A tryptophan, the only aromatic residue in the site, sits on a helix of the target, a DinB family protein from Acidobacteriaceae. Around it spreads a mostly helical surface of arginines, acidic residues and leucines. The binder is a nanobody.

Target sequence: MKSLAIAGDRAQLLARIAELCPADRACWGRMNAWQMVRHLTEAIRVPLGEKEVSEATGLFQRTLLKWGALWAPSPWPKGVPTMPELDQCRLGAETGDFELTRSDLLALISRLCEAGIEGRRHPYFGAMTRHEWLRWGYLHTDHHLRQFGR

Starting nanobody: QVQLQESGGGLVQAGGSLRLSCAASERSSNILRMGWFRQGPGKEREFAAAILWATGKAYYADSVKGRFTISRDNDKNTVYLQMNSLKPDDTAVYYCAARAYPGYFAITSPDEFDYWGQGTQVTVSS

Predicted complex (target, then binder):
Amino acid sequence: MKSLAIAGDRAQLLARIAELCPADRACWGRMNAWQMVRHLTEAIRVPLGEKEVSEATGLFQRTLLKWGALWAPSPWPKGVPTMPELDQCRLGAETGDFELTRSDLLALISRLCEAGIEGRRHPYFGAMTRHEWLRWGYLHTDHHLRQFGR
Amino acid sequence: QVQLQESGGGLVQAGGSLRLSCAASERSSNILRMGWFRQGPGKEREFAAAILWATGKAYYADSVKGRFTISRDNDKNTVYLQMNSLKPDDTAVYYCAARAYPGYFAITSPDEFDYWGQGTQVTVSS
């Protein structure tokens, strides 16, 4: 199973991020490439304790949904709504300095791997272990890279 | 919290060189970018140079491009500004600046930087 905890998996993911172009187009959804990189960046700030988001948690989300998302072999469903605080299309900015935002993402992935994140709460899955967070970080980033053909 | 300590300022003859250093406190992975701003006598603080920590991409003001070089040492959490071919107009207090959290302003904006050093004086005599 791939994870940010595995140096090889992390390196491959970082290489895929480095290949992104501002002109890349989504295969689904409404984000542009800049908004997607910003979304990934903002989502990583949640387990870092740098950003608070609304929770939509319950027993199902903390158990079956979490288990299915982290460990089932199926790809994540397309088009699942994100929390309002992370929805870059609703937050209004359509472009920015792509290289600056990509550099922030690369740095935040490294920060996530070094940070004390044990027990931090996911908006759907509730409290997660470090192992679960680093698995989530891989899956979430991979999902959006595939969204943009990378 | 990031604390910034500049060093390397001083008095130099026109045409000379200086190298400024700025060390950031504590956590080496906590920096997204660092830069230098300067404030000359009777002028507003202006952008001089910045570097993105993850990629090493550098940005320069037009007034210093070709003469100044910004670089970083990730292991020491330190940024350097090599200033060559100095002119009297380069006389200013030079401020180190850093950003630890994602930002979305232009890299040349002071609002893009959260933490500031106390400044180091550079004086270029004619």

Every complex here is a computer model, and every outcome is a prediction rather than a measurement. Residues are numbered sequentially along each chain, with no antibody scheme.

At the start, the binder's CDR1 loop meets target Asp104 and Arg111, CDR2 lies along target Asp97 to Ala107, and CDR3 reaches target Arg38, Glu42 and Arg45. Each trial makes substitutions in the working design, the best binder so far.

What do Ser29 to Ala, Tyr59 to Phe and Pro102 to Gly do to the predicted strength of the complex? They weaken it greatly, leaving no reliable pose. Binder Ser29 only grazes the target, but Phe59 lacks the hydroxyl with which tyrosine hydrogen-bonds to target Asp97. Gly102 lacks the rigid ring that rests on target Thr41, Arg45 and Leu108. Either loss could matter.

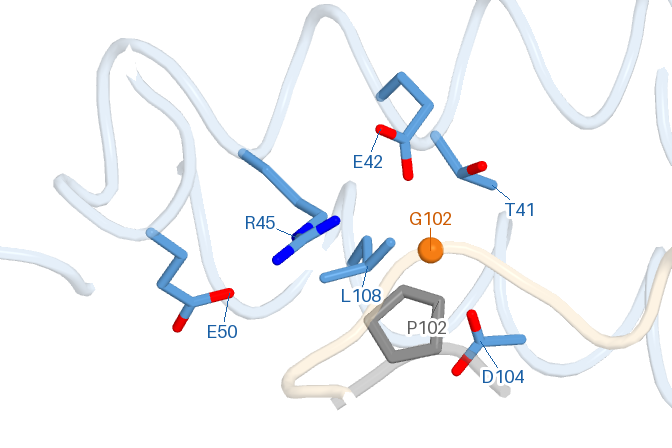
Pro102 to Gly near target Thr41, Arg45 and Leu108, with the old side chain gray, the new one orange and target residues blue. Throughout, dashed lines are the polar contacts of just the one model drawn; only those that persist from model to model count as bonds in the text.

Would Leu32 to Arg, Ala54 to Tyr and Phe105 to Met be a gain or a loss for binding? A heavy predicted loss, with no convincing placement. In the working design, Leu32 lies against target Asp104 and Ala54 against target Leu106 and Ala107, while Phe105 just brushes target Leu100. Arginine and tyrosine may be too large for those close-fitting spots.

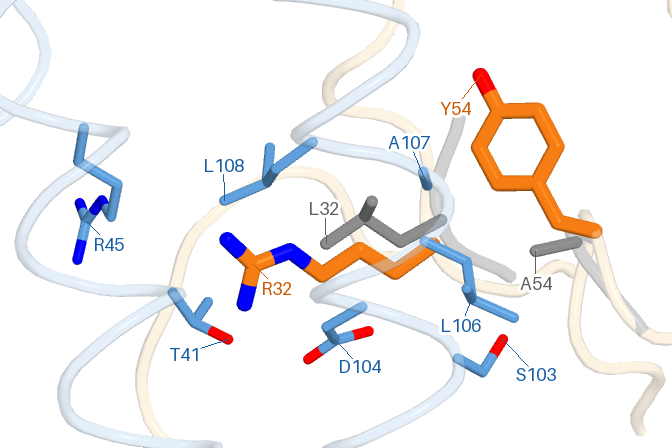
Leu32 to Arg and Ala54 to Tyr, overlaid on the earlier pose, near target Asp104, Leu106 and Ala107.

Where does a variant with Asn30 to Arg and Glu112 to Asp land relative to the working design? On par, as modelled. Binder Arg30 keeps the backbone hydrogen bond to target Arg111 and also lies against that residue, with like charges perhaps offsetting the added contact. Binder position 112 skims target Leu100 with either acid.

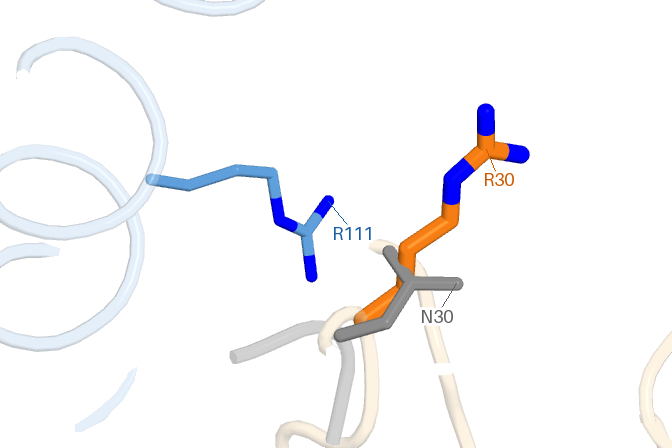
Asn30 to Arg beside target Arg111.

How do Leu52 to Thr and Pro102 to Asp affect the complex? They are predicted to weaken it severely, and no clear pose emerges. Binder Leu52 covers target Leu100 and Ser103, which the shorter, more polar threonine may fail to do. Asp102 could in principle pair with target Arg45, but it also brings a charge to where proline meets target Leu108.

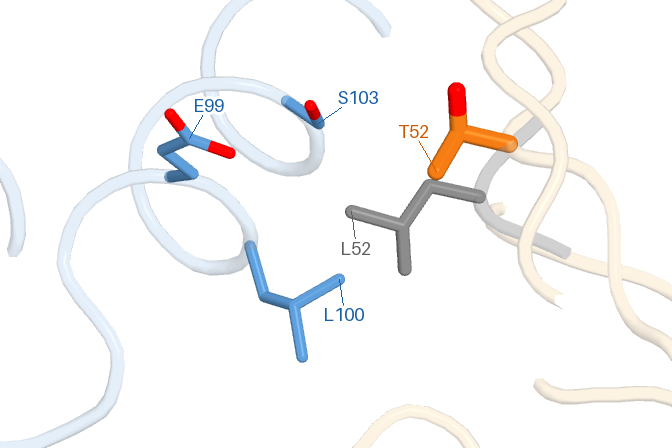
Leu52 to Thr near target Glu99, Leu100 and Ser103.

Do Asn30 to Glu, Ala54 to Gln and Pro102 to Asp bring a gain or a loss? A large computed loss, with the binder's position uncertain. The originals contact target Arg111, the Leu106 and Ala107 patch, and the surface around Leu108, respectively. Every variant so far that replaces binder Pro102 has lost its pose, which suggests the ring matters, although it never changes alone.

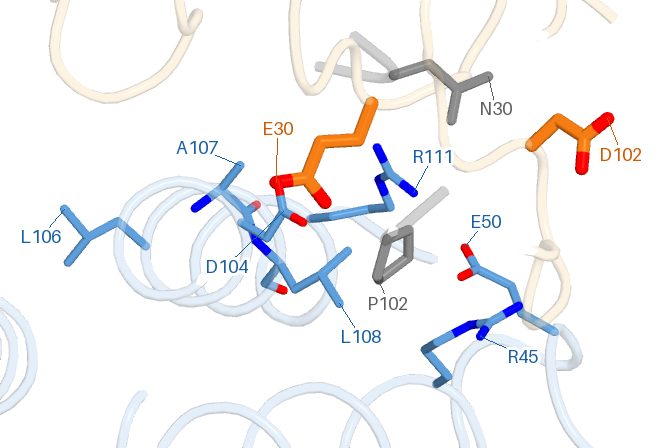
Pro102 to Asp and Asn30 to Glu, overlaid on the earlier pose, near target Arg45, Leu108 and Arg111.

Where do Asn30 to Asp and Ala100 to Asn place the binder? Above the working design in predicted binding, so both are carried forward. Binder Asp30 gives up its backbone hydrogen bond and only grazes target Arg111, though its negative charge should suit that neighbor. Binder Asn100 keeps its own backbone bond to the same arginine. Meanwhile, binder Tyr104 gains packing against target Trp34, Thr41 and Glu42, so the benefit may come from how CDR3 settles.

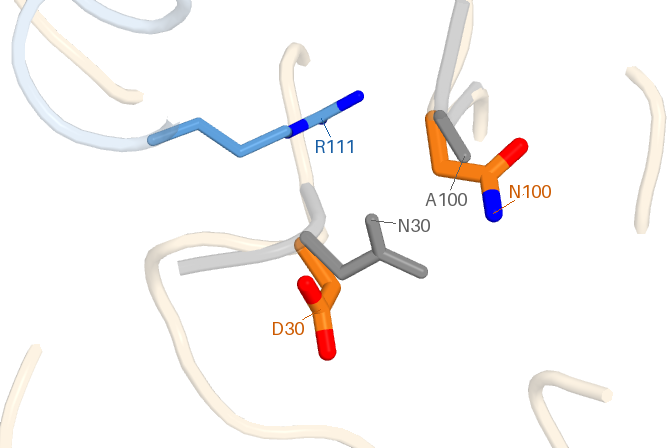
Asn30 to Asp and Ala100 to Asn beside target Arg111.

What do Ala54 to Val, Ala106 to Lys and Ser109 to Gly do to the modelled complex? They strengthen it, and all three join the working design. Binder position 54 shifts from target Ser103 and Ala107 to Leu106 and Ala107, a greasy patch that plausibly suits a compact valine better than the tyrosine or glutamine tried earlier. Binder Lys106 brushes target Leu100, and Gly109 makes no lasting contact. Binder Tyr104 adds a backbone hydrogen bond to target Thr101, while binder Phe105 trades target Ala93 for Arg38.

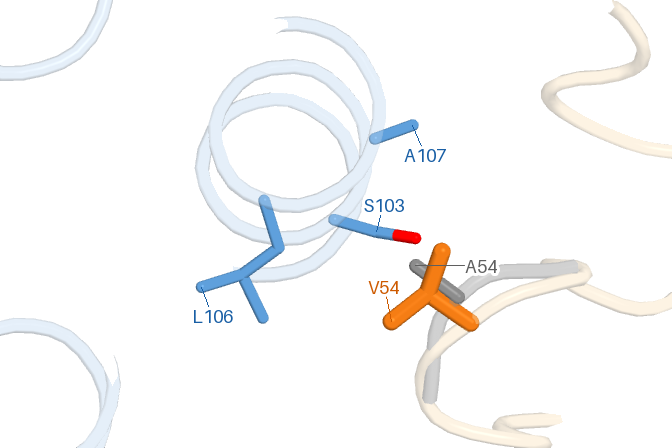
Ala54 to Val near target Ser103, Leu106 and Ala107.

Would Tyr101 to Trp and Phe105 to Ile help or hurt binding? They are predicted to hurt it. Binder Trp101 adds target Arg45 to the existing contact with Glu50. Binder Ile105 keeps target Trp34 and gains a backbone hydrogen bond with Asp97, but loses phenylalanine's contacts with target Arg38, Glu94 and Gly96. The new contacts may not repay the lost ones, or tryptophan may fit this charged edge poorly.

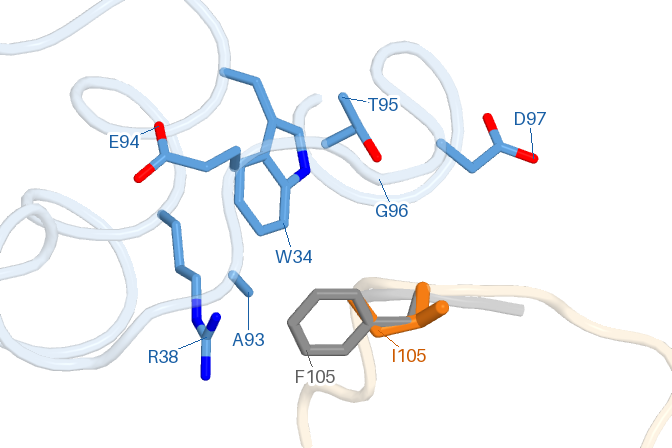
Phe105 to Ile near target Trp34, Arg38, Glu94, Gly96 and Asp97.

Where does a variant with Ile31 to Tyr, Arg33 to Lys and Gly103 to Lys land? Far below the working design in the prediction, without a dependable pose. Binder Ile31 is only lightly in touch with target Arg111, while binder Arg33 rests on target Leu100. Binder Gly103 comes close enough for a backbone hydrogen bond to target Asp104, so there may be no room for a lysine, however attractive its charge.

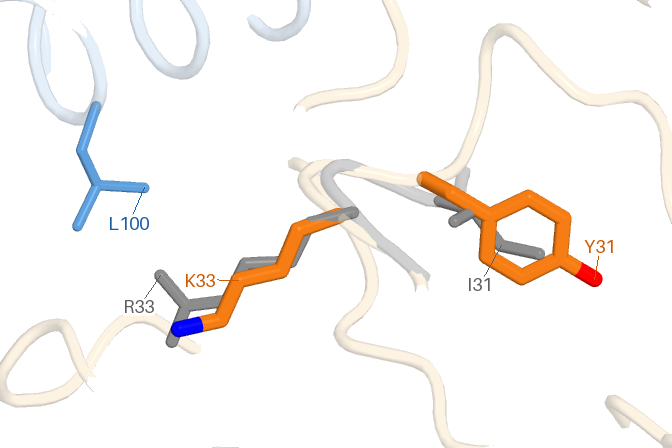
Arg33 to Lys and Ile31 to Tyr, overlaid on the earlier pose, with target Leu100.

What effect do Leu52 to Ala and Tyr104 to His have on the complex? They sharply weaken predicted binding, and the model finds no settled arrangement. Alanine removes most of the side chain covering target Leu100 and Ser103. Binder Tyr104 lies among target Trp34, Arg38, Thr41, Glu42 and Thr101 and hydrogen-bonds to Glu42. Histidine, shorter and without a hydroxyl, probably cannot span the same space.

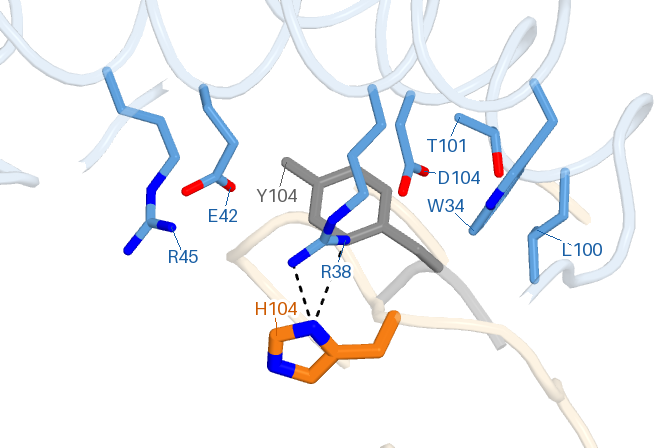
Tyr104 to His among target Trp34, Arg38, Glu42 and Thr101.

Would Ala58 to Thr, Tyr101 to Lys and Phe105 to Gly be a gain or a loss? A predicted gain, and the working design takes on all three. Binder Thr58 has no steady contact, Lys101 only skims target Arg45 and Glu50, and Gly105 abandons the phenylalanine's packing around target Trp34 and Arg38. Binder Tyr104 also loses target Thr41 and its backbone bonds to Asp97 and Thr101. The contacts do not explain the improvement, though lysine may complement Glu50 and glycine may relax the loop.

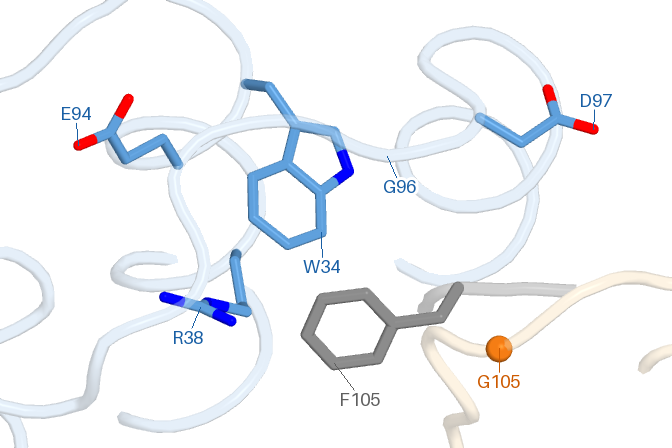
Phe105 to Gly near target Trp34, Arg38, Glu94 and Gly96.

How does a variant with Thr108 to Ser and Asp111 to Ser compare with the working design? It is computed to be about level. Neither of these CDR3 positions holds a contact with the target before or after, which probably explains why serine is tolerated.

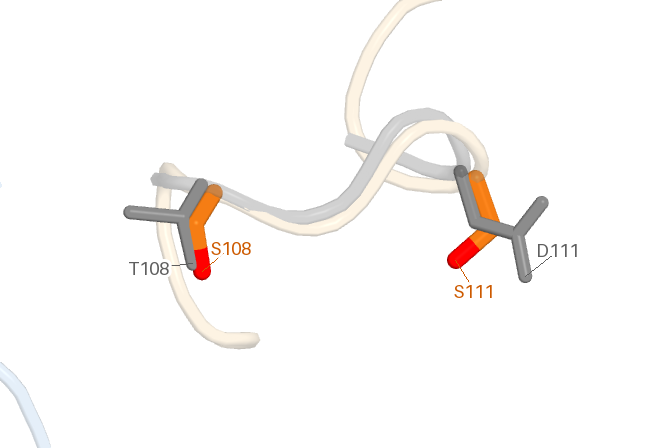
Thr108 to Ser and Asp111 to Ser, with no target residue near enough to draw.

What do Lys101 to Phe and Ile107 to Pro do to the strength of the complex? They weaken it in the model. Binder Phe101 now lies against target Glu50 and binder Pro107 against target Leu100, where the originals made only glancing contact. Closer packing may be outweighed by losing a positive charge near the glutamate, or by proline constraining the loop.

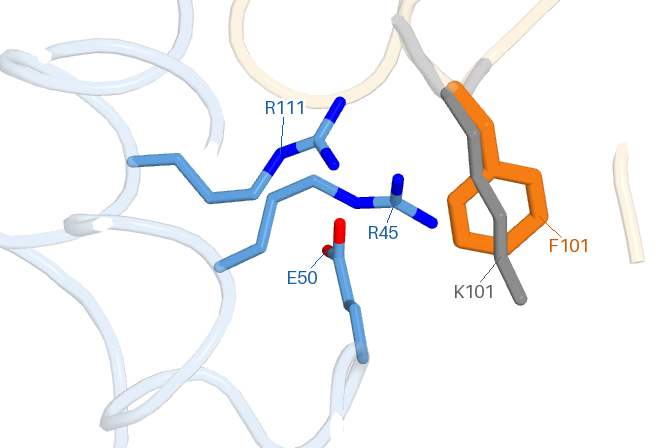
Lys101 to Phe near target Arg45, Glu50 and Arg111.

Do Arg99 to Ser, Thr108 to Ser and Glu112 to Leu add to binding or take from it? They are expected to take from it. None of these binder positions holds a target contact, yet the interface shifts. Binder Leu32, Arg33 and Tyr104 lose their packing on target Leu108, Leu100 and Trp34, respectively. Binder Tyr104 gains a hydrogen bond to target Arg45, and Gly105 gains backbone bonds to target Asp97 and Thr101. The replaced residues may help shape CDR3.

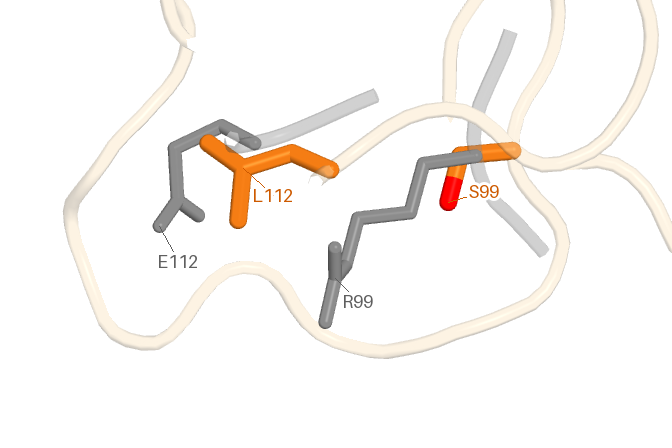
Arg99 to Ser and Glu112 to Leu, with no target residue within drawing range.

Where do Leu32 to Asn, Lys57 to Arg and Asn100 to Gln leave the binder? Far below the working design, with no trustworthy pose predicted. Binder Leu32 sits against target Asp104 and Leu108, Lys57 against target Glu99, and Asn100 makes a backbone bond to target Arg111. The polar asparagine at 32 is the biggest chemical change and a reasonable suspect, but the trial does not isolate it.

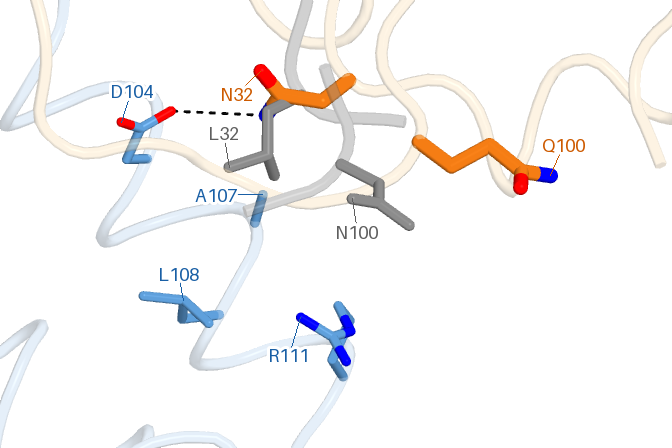
Leu32 to Asn and Asn100 to Gln near target Asp104, Leu108 and Arg111.

What happens to the complex with Tyr59 to Lys and Tyr104 to Thr? Its predicted strength falls steeply. Binder Lys59 swaps a hydrogen bond and packing for a salt bridge with target Asp97. Binder Thr104 keeps none of the tyrosine's contacts with target Trp34, Arg38, Glu42 and Thr101. Binder Gly103 gains a backbone bond to target Arg38, while Leu32 slips off target Leu108. The vacated tyrosine site is the likeliest cause.

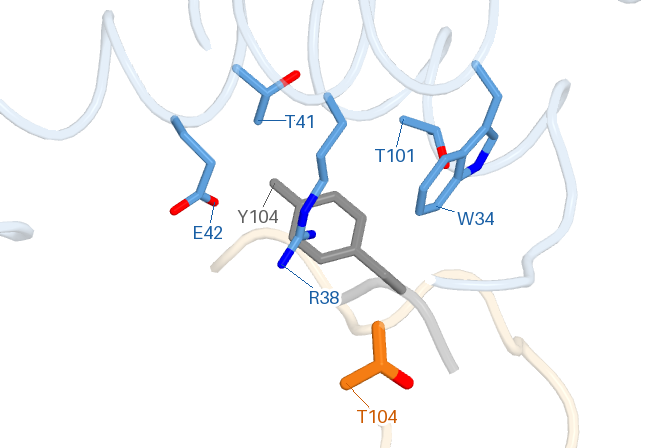
Tyr104 to Thr among target Trp34, Arg38, Thr41, Glu42 and Thr101.

Would Asp111 to Ser and Glu112 to Leu be a gain or a loss? Neither, as modelled. Binder Ser111 stays clear of the target, and Leu112 merely grazes target Leu100. Since the substitutions at binder 108 and 112 have each appeared in a neutral trial, Arg99 to Ser becomes the main suspect for the earlier decline they shared.

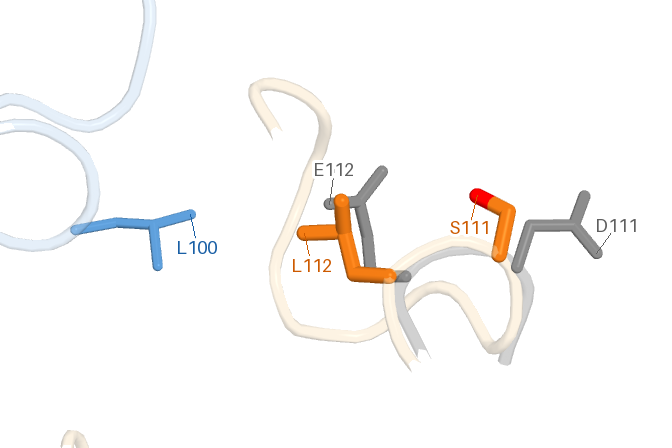
Glu112 to Leu and Asp111 to Ser, with target Leu100.

The best design overall carries Asn30 to Asp, Ala54 to Val, Ala58 to Thr, Ala100 to Asn, Tyr101 to Lys, Phe105 to Gly, Ala106 to Lys and Ser109 to Gly. It is predicted to bind far better than the starting nanobody, with a confidently modelled interface.

Final nanobody: QVQLQESGGGLVQAGGSLRLSCAASERSSDILRMGWFRQGPGKEREFAAAILWVTGKTYYADSVKGRFTISRDNDKNTVYLQMNSLKPDDTAVYYCAARNKPGYGKITGPDEFDYWGQGTQVTVSS

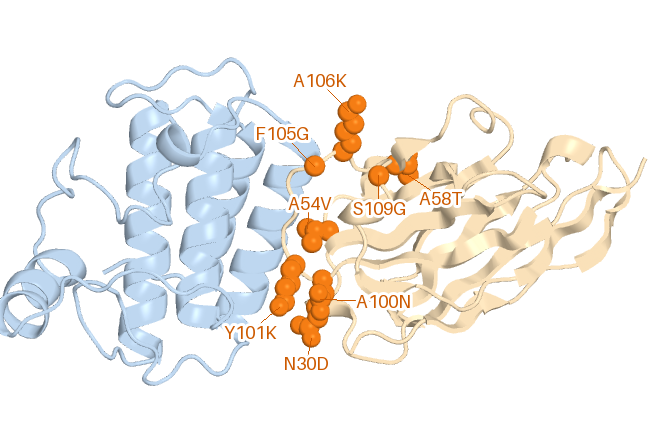
The whole final complex, with the target pale blue, the binder pale orange and side chains that differ from the start as orange spheres.

What, then, does this target want? In CDR3, the predictions favor tyrosine at binder 104, filling the space among target Trp34, Arg38 and Thr101 and hydrogen-bonding to Glu42. They favor proline at binder 102 against target Thr41, Arg45 and Leu108, and glycine at binder 103 beside target Asp104.

The target's leucines appear to suit moderately sized hydrophobic side chains: binder Leu32 on target Leu108, Leu52 on target Leu100, and Val54 on target Leu106 and Ala107. Polar partners complete the final model. Binder Asp30 forms a salt bridge with target Arg111, which also takes backbone bonds from binder Asp30 and Asn100. Binder Arg33 pairs with target Asp104, and Tyr59 hydrogen-bonds to target Asp97.

Because substitutions always come in groups, the cautions are inferences. The predictions disfavor shrinking binder Tyr104 or Leu52, replacing Pro102, adding a long side chain at 54 or 103, putting a polar one at 32, or removing Arg99. They lean toward lysine over an aromatic ring at binder 101 and glycine at 105, and leave the most freedom at binder 108, 111 and 112.